# Side-chain recognition between a minibinder and phosphoglycerate kinase

Target, from the bacterial glycolytic enzyme phosphoglycerate kinase: MAKKIVSDLDLKGKTVLVRADFNVPLKDGEITNDNRIVQALPTIQYIIEQGGKIVLFSHLGKVKEESDKAKLTLRPVAEDLSKKLDKEVVFVPETRGEKLEAAIKDLKEGDVLLVENTRYEDLDGKKESKNDPELGKYWASLGDVFVNDAFGTAHREHASNVGISTHLETAAGFLMDKEIKFIGGVVNDPHKPVVAILGGAKVSDKINVIKT

Starting minibinder, 71 residues: QHLEVTEKQLKRAEEIVEEFLKLAGDTLDDDEPYTYKVIIYENDNGEVSVGMIVFNENGKFVMVYTQPLDQ

The predicted pose of the binder on its target:
């Protein structure tokens, strides 16, 4: 069955839940490489243009204890995204609750909201990482349709991807679609431009250029 | 076909891959084994780029990262 892509959805006026990958490198609270945010822009801009109300979800690092929250907040991502979009991005420093729900209800067409780091939900029983069904159901209840633009998290059963997608009409974002096609091209028939392949493993991380 | 990759480009690609591996580690479970392959290629915009494809222990694709070398 062909997968839906975000351009197949009817988005105008809808609350569009988007799983992005904003797991960016940070140093002293500052983003040191914004490539993941740049790569997310086409999907976000498209939904804005179609009149959707965007609610963004992403993990950031691993939150194993309460003190990790100060270092692993998505607020810098919301600020950077606001600059890149040249519009306000509403940041809610919570993953659930009345403030989040009210902020979502207040969204207008073309507005963008970012929810706090989904891994904050890992502090109590790893609810994000273990795909707690009540968390996924709760997050799904916040929107009308779901767009998954984070390929890596799509193959890990987390509440913010699988947990949401089981409750809502779902499509791939443009980045995810591009990544699937990239893998297909590498596996099936990589040709011009020239491809060099390197390999490695978790315990032995080395780069070797392989000419084909 | 081959890509001529300078030592400077290879070093830049290695730096990017080390960052990709950190990002993958942030996403995957701490004890989850994986393998990866890295390619250096020219993207649709003509930019020389690095891509990393991550496979789980069953050989299934689980993550991909791409970035132009000049970023």
């Amino acid at each position: 069955m062909a997968k839906k892509i975000v351009s197949d959805l009817d988005l105008k006026g809808k609350t569009v839940l988007v799983r992005a990958d904003f797991n960016v490198p940070l140093k002293d609270g500052e983003i040191t490489n914004d490539n993941r945010i740049v790569q997310a822009l086409p999907t976000i801009q498209y939904i804005i243009e179609q009149g959707g109300k965007i609610v963004l979800f992403s993990h950031l690092g691993k939150v194993k204890e309460e003190s990790d929250k100060a270092k692993l907040t998505l607020r810098p991502v919301a600020e950077d995204l606001s600059k890149k979009l040249d519009k306000e991005v509403v940041f809610v420093p919570e993953t659930r609750g009345e403030k989040l729900e009210a902020a979502i209800k207040d969204l207008k067409e073309g507005d963008v909201l970012l929810v706090e780091n989904t891994r904050y939900e890992d502090l109590d029983g790893k609810k994000e990482s273990k795909n707690d069904p009540e968390l996924g159901k709760y997050w799904a209840s916040l929107g009308d349709v779901f767009v998954n633009d984070a390929f890596g998290t799509a193959h890990r059963e987390h509440a913010s991807n699988v947990g949401i997608s089981t409750h809502l009409e779902t499509a791939a974002g443009f980045l995810m679609d591009k990544e699937i096609k990239f893998i297909g091209g590498v596996v099936n028939d990589p040709h011009k431009p020239v491809v060099a392949i390197l390999g490695g493993a978790k315990v032995s991380d080395k780069i070797n250029v392989i000419k084909t | 076909q081959h890509l001529e990759v300078t030592e400077k480009q290879l070093k830049r690609a290695e730096e990017i891959v080390e960052e990709f591996l950190k990002l993958a580690g942030d996403t995957l479970d701490d004890d989850e084994p994986y393998t990866y392959k890295v390619i250096i290629y020219e993207n649709d915009n003509g930019e020389v780029s690095v891509g990393m494809i991550v496979f789980n222990e069953n050989g299934k694709f689980v993550m991909v990262y791409t970035q132009p070398l000049d970023q």

The site on the target had a polar, largely basic region, including Asn33, Asn35, Arg36, Lys62, Lys64 and Arg156, and a hydrophobic region around Phe151, Phe182, Ile183 and Val186. The binder presented a helix and an acidic loop to the first and laid its strands across the second.

All structures and effects on binding were computed from models, not measured. Each candidate was made from, and compared with, the best design so far, called the template.

## 1. I39M

Ile39, in the binder's first strand, rested on target Phe182 and Val195. With I39M, predicted binding deteriorated, and the template was retained. Methionine kept Phe182 but exchanged Val195 for Val186, suggesting that the branched isoleucine fitted this surface better than a longer, flexible chain.

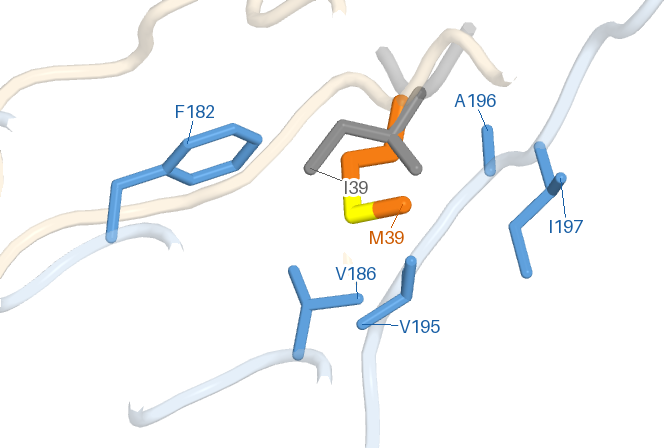
I39M beside target Phe182, Val186 and Val195, with the old side chain gray, the new one orange and target residues blue. Only one of the repeated predictions is pictured each time, with dashes for its possible hydrogen bonds; some don't hold up in repeat predictions, and the text doesn't count them.

## 2. L10A and Y41I

The binder's helical Leu10 had no steady partner, while its first-strand Tyr41 lay against target Phe182. Introduced together, L10A and Y41I were a predicted setback and were dropped. Ile41 reached target Phe182, Lys192 and Val194, and Ala10 grazed Val209. Losing an aromatic pairing, or bulk within the binder, may have outweighed the added contacts.

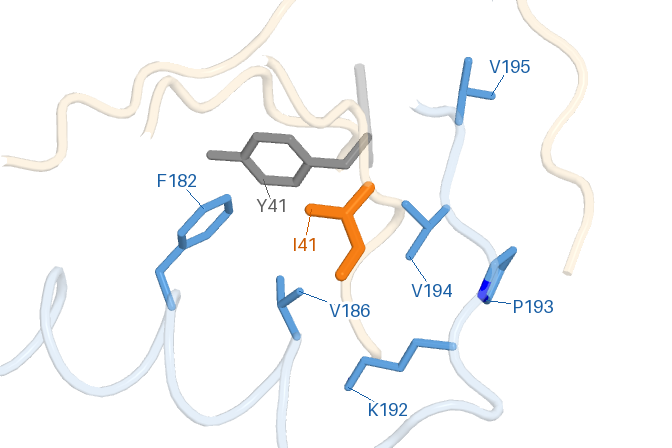
Y41I with target Phe182, Lys192 and Val194.

## 3. H2L and L28Y

In the binder's loops, His2 brushed target Val194 and the Leu28 backbone hydrogen-bonded to target Lys62. The H2L/L28Y variant, modelled in complex, appeared a far weaker binder and was discarded. Leu2 grazed target Val195, while Tyr28 kept the backbone bond and met target Arg156. Packing against target His59, Val186 and Val194 disappeared elsewhere, perhaps to accommodate the ring, though neither mutation was tested alone.

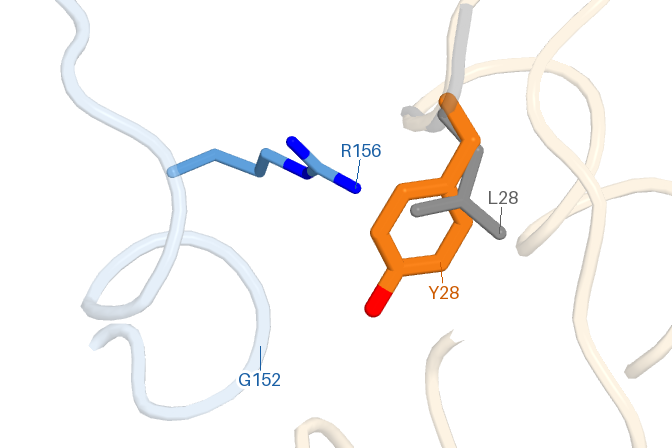
L28Y with target Gly152 and Arg156.

## 4. F61M

Phe61, in a binder loop, covered target Ile183 and Val187. With F61M, computed binding declined, so the template stood. Methionine held only Ile183 and the binder shifted, losing contacts with target His59, Gly61 and Val186 while making others. The cost may have come from this wider rearrangement.

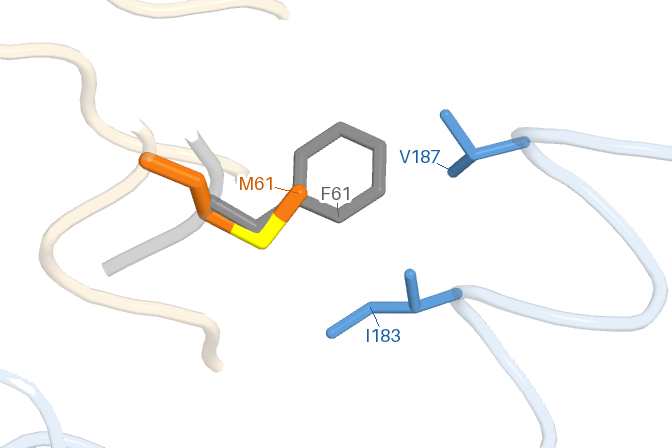
F61M with target Ile183 and Val187.

## 5. F61P and M63A

Binder Phe61, on target Ile183 and Val187, was now replaced along with third-strand Met63, which touched target Gly152. Together, F61P and M63A were a predicted improvement, and this candidate became the template. Pro61 retained Ile183, and Ala63 only skimmed the target. The binder resettled, bringing its Ile53 onto target Ile183 and its Val64 onto Phe151. Smaller side chains plausibly let the sheet sit more snugly, but neither mutation could be credited alone.

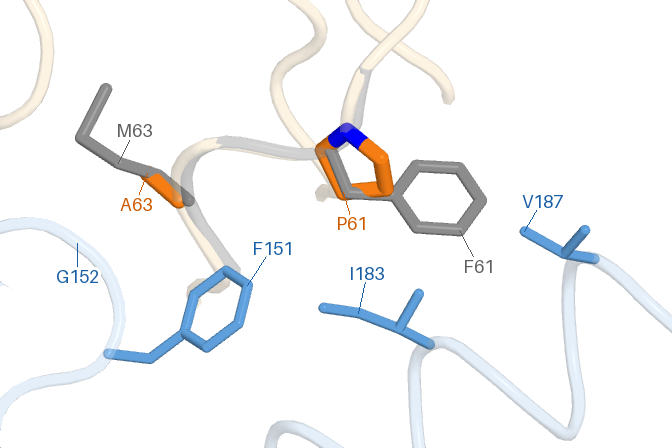
F61P and M63A with target Phe151, Gly152, Ile183 and Val187.

## 6. Y41A and I53K

Binder Tyr41 touched target Phe182, and second-strand Ile53 spanned target Phe182, Ile183 and Val186. The modelled Y41A/I53K variant seemed a much weaker binder and was rejected. Ala41 still met Phe182, but Lys53 kept only Ile183, and the binder moved. Removing a ring while placing a charge on a hydrophobic surface probably undermined the packing.

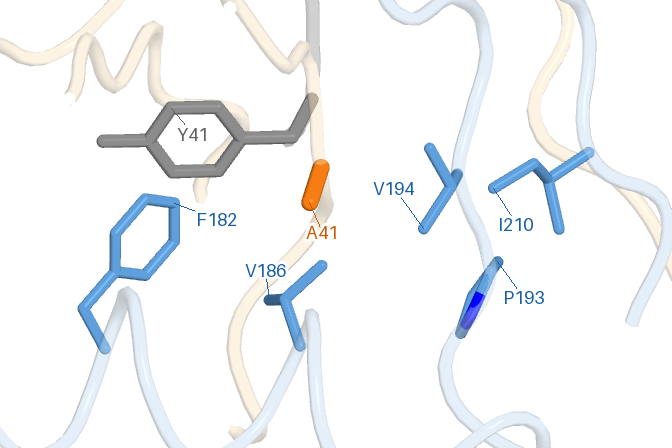
Y41A with target Phe182, Val186 and Val194.

## 7. F20N

Phe20, in the binder's helix, had no lasting contact with the target. Upon F20N, predicted binding improved, and the mutation joined F61P and M63A in the template. Asn20 hydrogen-bonded to target Arg36, and binder Leu23 settled against target Pro25 and Arg36. A small amide able to accept a hydrogen bond likely suited the arginine better than a phenyl ring did.

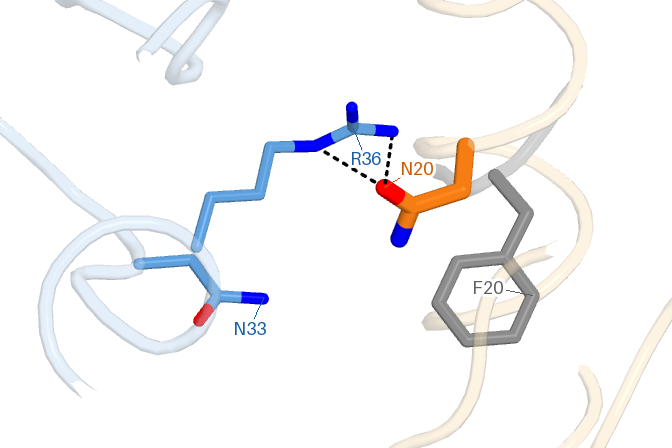
F20N with target Asn33 and Arg36.

## 8. Q1Y and L10Y

The binder's terminal Gln1 touched target Thr212, whereas its Leu10 lacked a partner. Introduced together, Q1Y and L10Y were neutral for predicted binding and were not kept. Tyr1 lost the contact and Tyr10 just reached target Leu198, suggesting that both positions were peripheral.

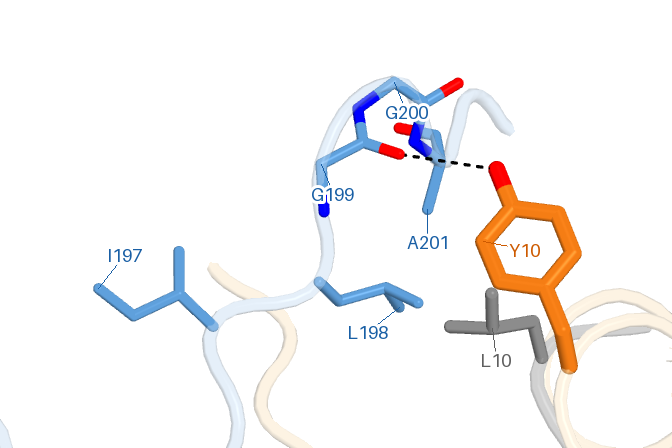
L10Y with target Ile197, Leu198 and Gly199.

## 9. T35S and E47Y

Neither Thr35 nor Glu47, in the binder's first and second strands, steadily engaged the target. The modelled T35S/E47Y variant seemed no different as a binder, leaving the template unchanged. The new residues made no lasting contacts either, which probably explained the tolerance.

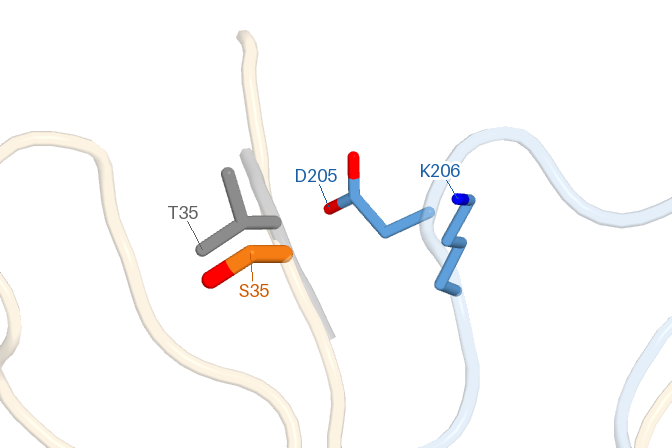
T35S with target Asp205 and Lys206.

## 10. H2M and T27Q

Binder His2 had no steady contact. Thr27, ending the binder's helix, touched target His59 and hydrogen-bonded to Gly152 and His155. With H2M and T27Q, predicted binding held steady, and the template stayed. Met2 remained free, and Gln27 kept only His59 as the binder shifted. The contacts did not explain why the lost bonds cost so little.

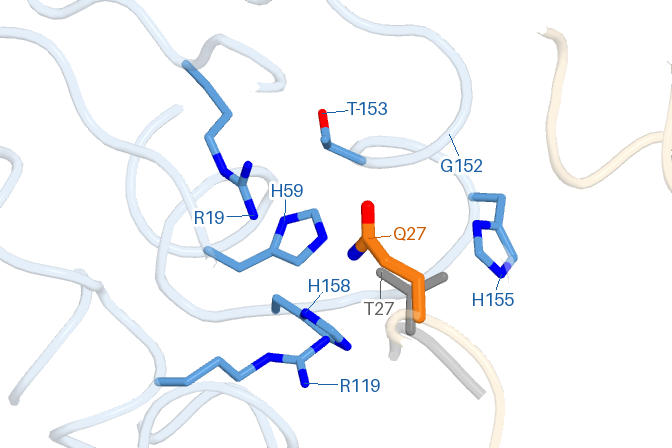
T27Q with target His59, Gly152 and His155.

## 11. D26W and D30W

The binder's helical Asp26 contacted target Asn23, Gly61 and Arg119, and its loop residue Asp30 formed salt bridges with target Lys62 and Lys64. Together, D26W and D30W were a setback for computed binding and were dropped. Trp26 gained packing on Lys62 but lost the hydrogen bond to Asn23, while Trp30 traded both bridges for target Val203. Bulky, neutral rings were probably poor substitutes for carboxylates in this basic region.

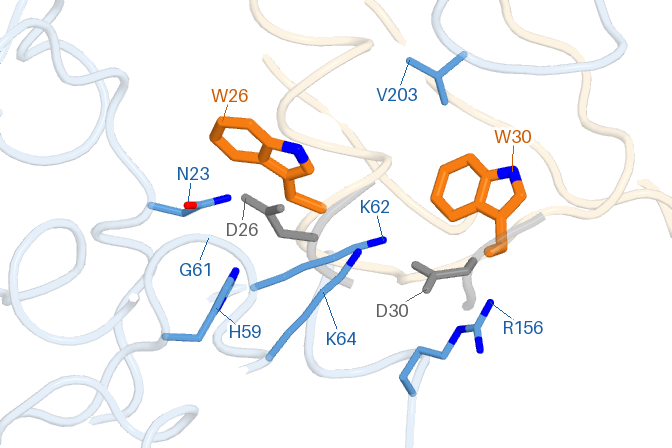
D26W and D30W with target Asn23, Lys62, Lys64 and Val203.

## 12. E14M and Y36F

The binder's helical Glu14 leaned on target Val203, while its first-strand Tyr36 had no steady partner in this template. The modelled E14M/Y36F variant seemed to bind about equally well and was not adopted. Met14 lost its contact and Phe36 brushed target Ile197 and Leu198, implying little dependence on either original side chain.

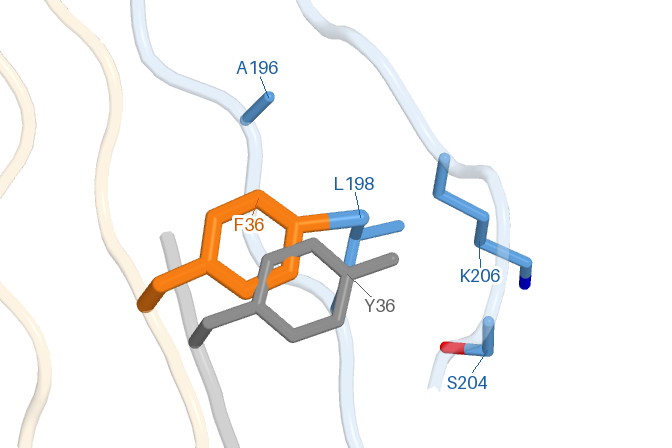
Y36F with target Ala196, Leu198 and Lys206.

## 13. N20W

Asn20, in the binder's helix, hydrogen-bonded to target Arg36. With N20W, predicted binding deteriorated, so asparagine remained. Tryptophan found no stable contact, and binder Leu23 also lost Arg36. Like phenylalanine before it, this aromatic residue apparently could not replace the amide.

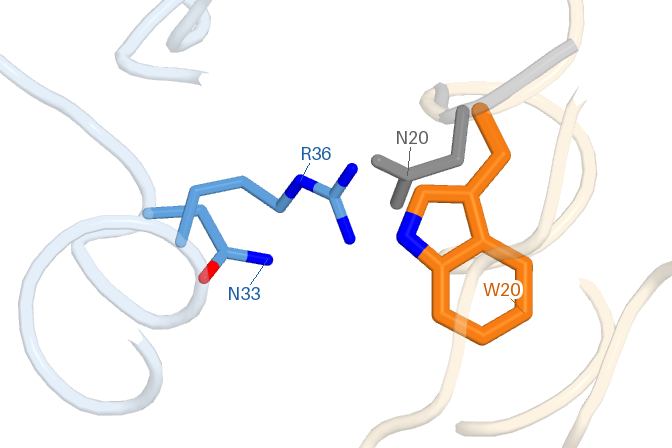
N20W with target Asn33 and Arg36.

## 14. V64P

Val64, in the binder's third strand, nestled among target Phe151, Glu179, Phe182 and Ile183. Introduced here, V64P was a neutral change for predicted binding and was not carried forward. Proline kept all but Phe182, so its compact, nonpolar ring presumably filled much the same space.

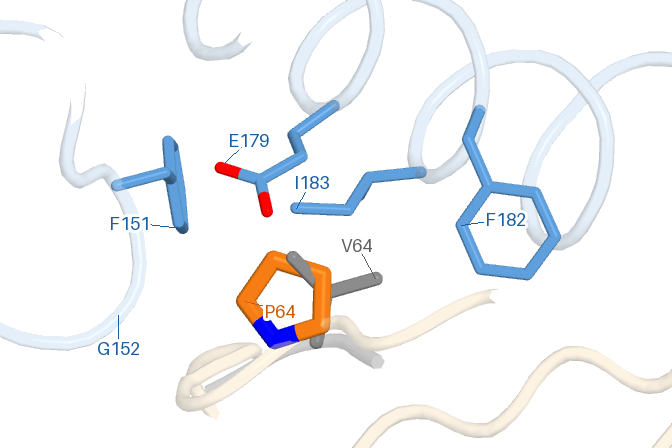
V64P with target Phe151, Glu179, Phe182 and Ile183.

## 15. L10Y and K37G

Binder Leu10 lacked a target partner, and first-strand Lys37 grazed target Val186. The L10Y/K37G variant, modelled in complex, seemed no different as a binder, and the template stood. Tyr10 made no steady contact and Gly37 scarcely met target Gly199, consistent with minor roles at the interface.

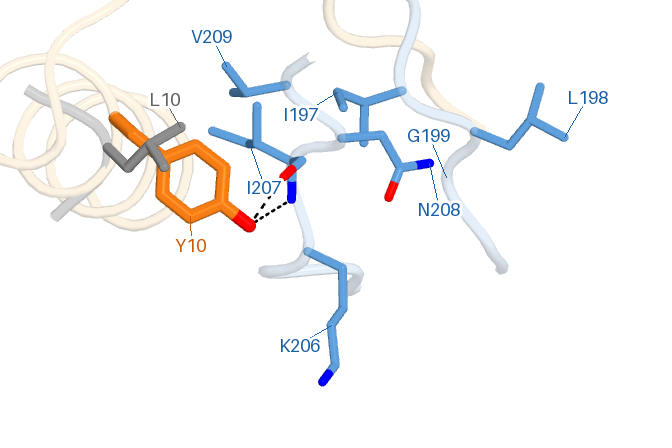
L10Y with target Leu198, Ile207 and Val209.

## 16. L3M and E42T

Leu3, near the binder's amino terminus, rested on target Val195, while first-strand Glu42 had no partner. With L3M and E42T, computed binding held level, and neither was kept. Met3 lightly touched target Val194 and Thr42 stayed unengaged, suggesting that the leucine contact was dispensable.

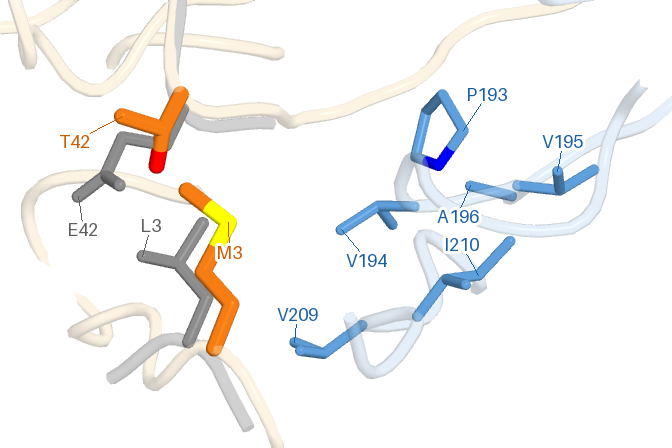
L3M and E42T with target Pro193, Val194 and Val195.

## 17. V62L and Y65H

In the binder's third strand, Val62 touched target His155, and Tyr65 lay against target Asn35 and Arg36, hydrogen-bonding to the former. Introduced together, V62L and Y65H were a predicted setback and were rejected. Leu62 only skimmed target Phe151 and Gly152, His65 hardly reached the tyrosine's partners, and binder Thr66 lost a hydrogen bond to target Gln39. Either mutation may have loosened this strand's fit.

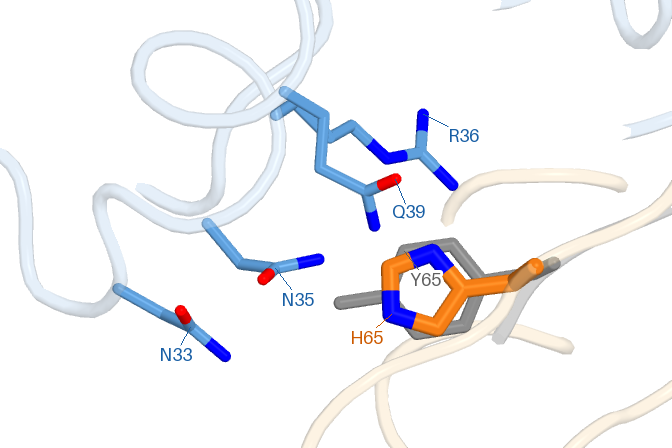
Y65H with target Asn35, Arg36 and Gln39.

## 18. L3V

Binder Leu3, which lay on target Val195, was replaced alone. The modelled L3V variant seemed to bind much like the template, which was retained. Valine merely grazed target Pro193, again suggesting that this terminal contact contributed little.

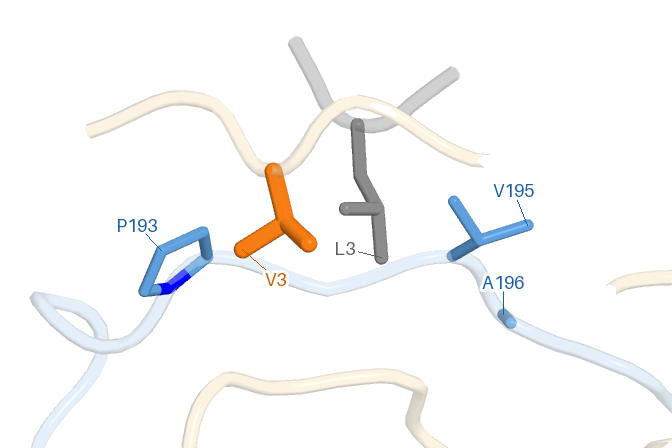
L3V with target Pro193, Val195 and Ala196.

## The resulting design and the target's preferences

The best design was candidate 7: QHLEVTEKQLKRAEEIVEENLKLAGDTLDDDEPYTYKVIIYENDNGEVSVGMIVFNENGKPVAVYTQPLDQ

It carried F20N, F61P and M63A, and was predicted to bind far better than the starting minibinder.

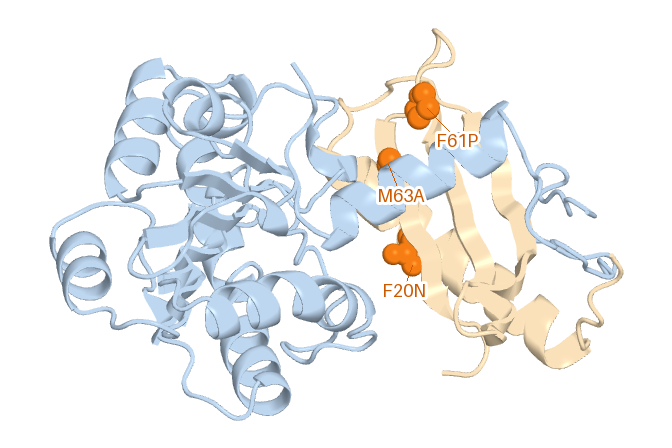
The whole final complex, with the target pale blue, the binder pale orange and the side chains that differ from the start as orange spheres.

On the target's hydrophobic surface, from Phe151 to Phe182, Ile183 and Val186, the predictions favored binder isoleucines at 39 and 53, tyrosine at 41 and a compact nonpolar residue at 64, together with the small pair Pro61 and Ala63. On the polar side, they favored binder Asn20 facing target Arg36, aspartates at 26 and 30 beside target Asn23, Lys62 and Lys64, and retention of binder Val62 and Tyr65. Several of these preferences rested on paired mutations.

Binder positions 1, 3, 14, 35–37, 42 and 47 tolerated the substitutions tried. The predictions disfavored aromatic residues at 20 and methionine at 39 or 61, as well as candidates that put bulky rings in and beside the acidic loop or combined lost bulk with a new charge against the hydrophobic patch.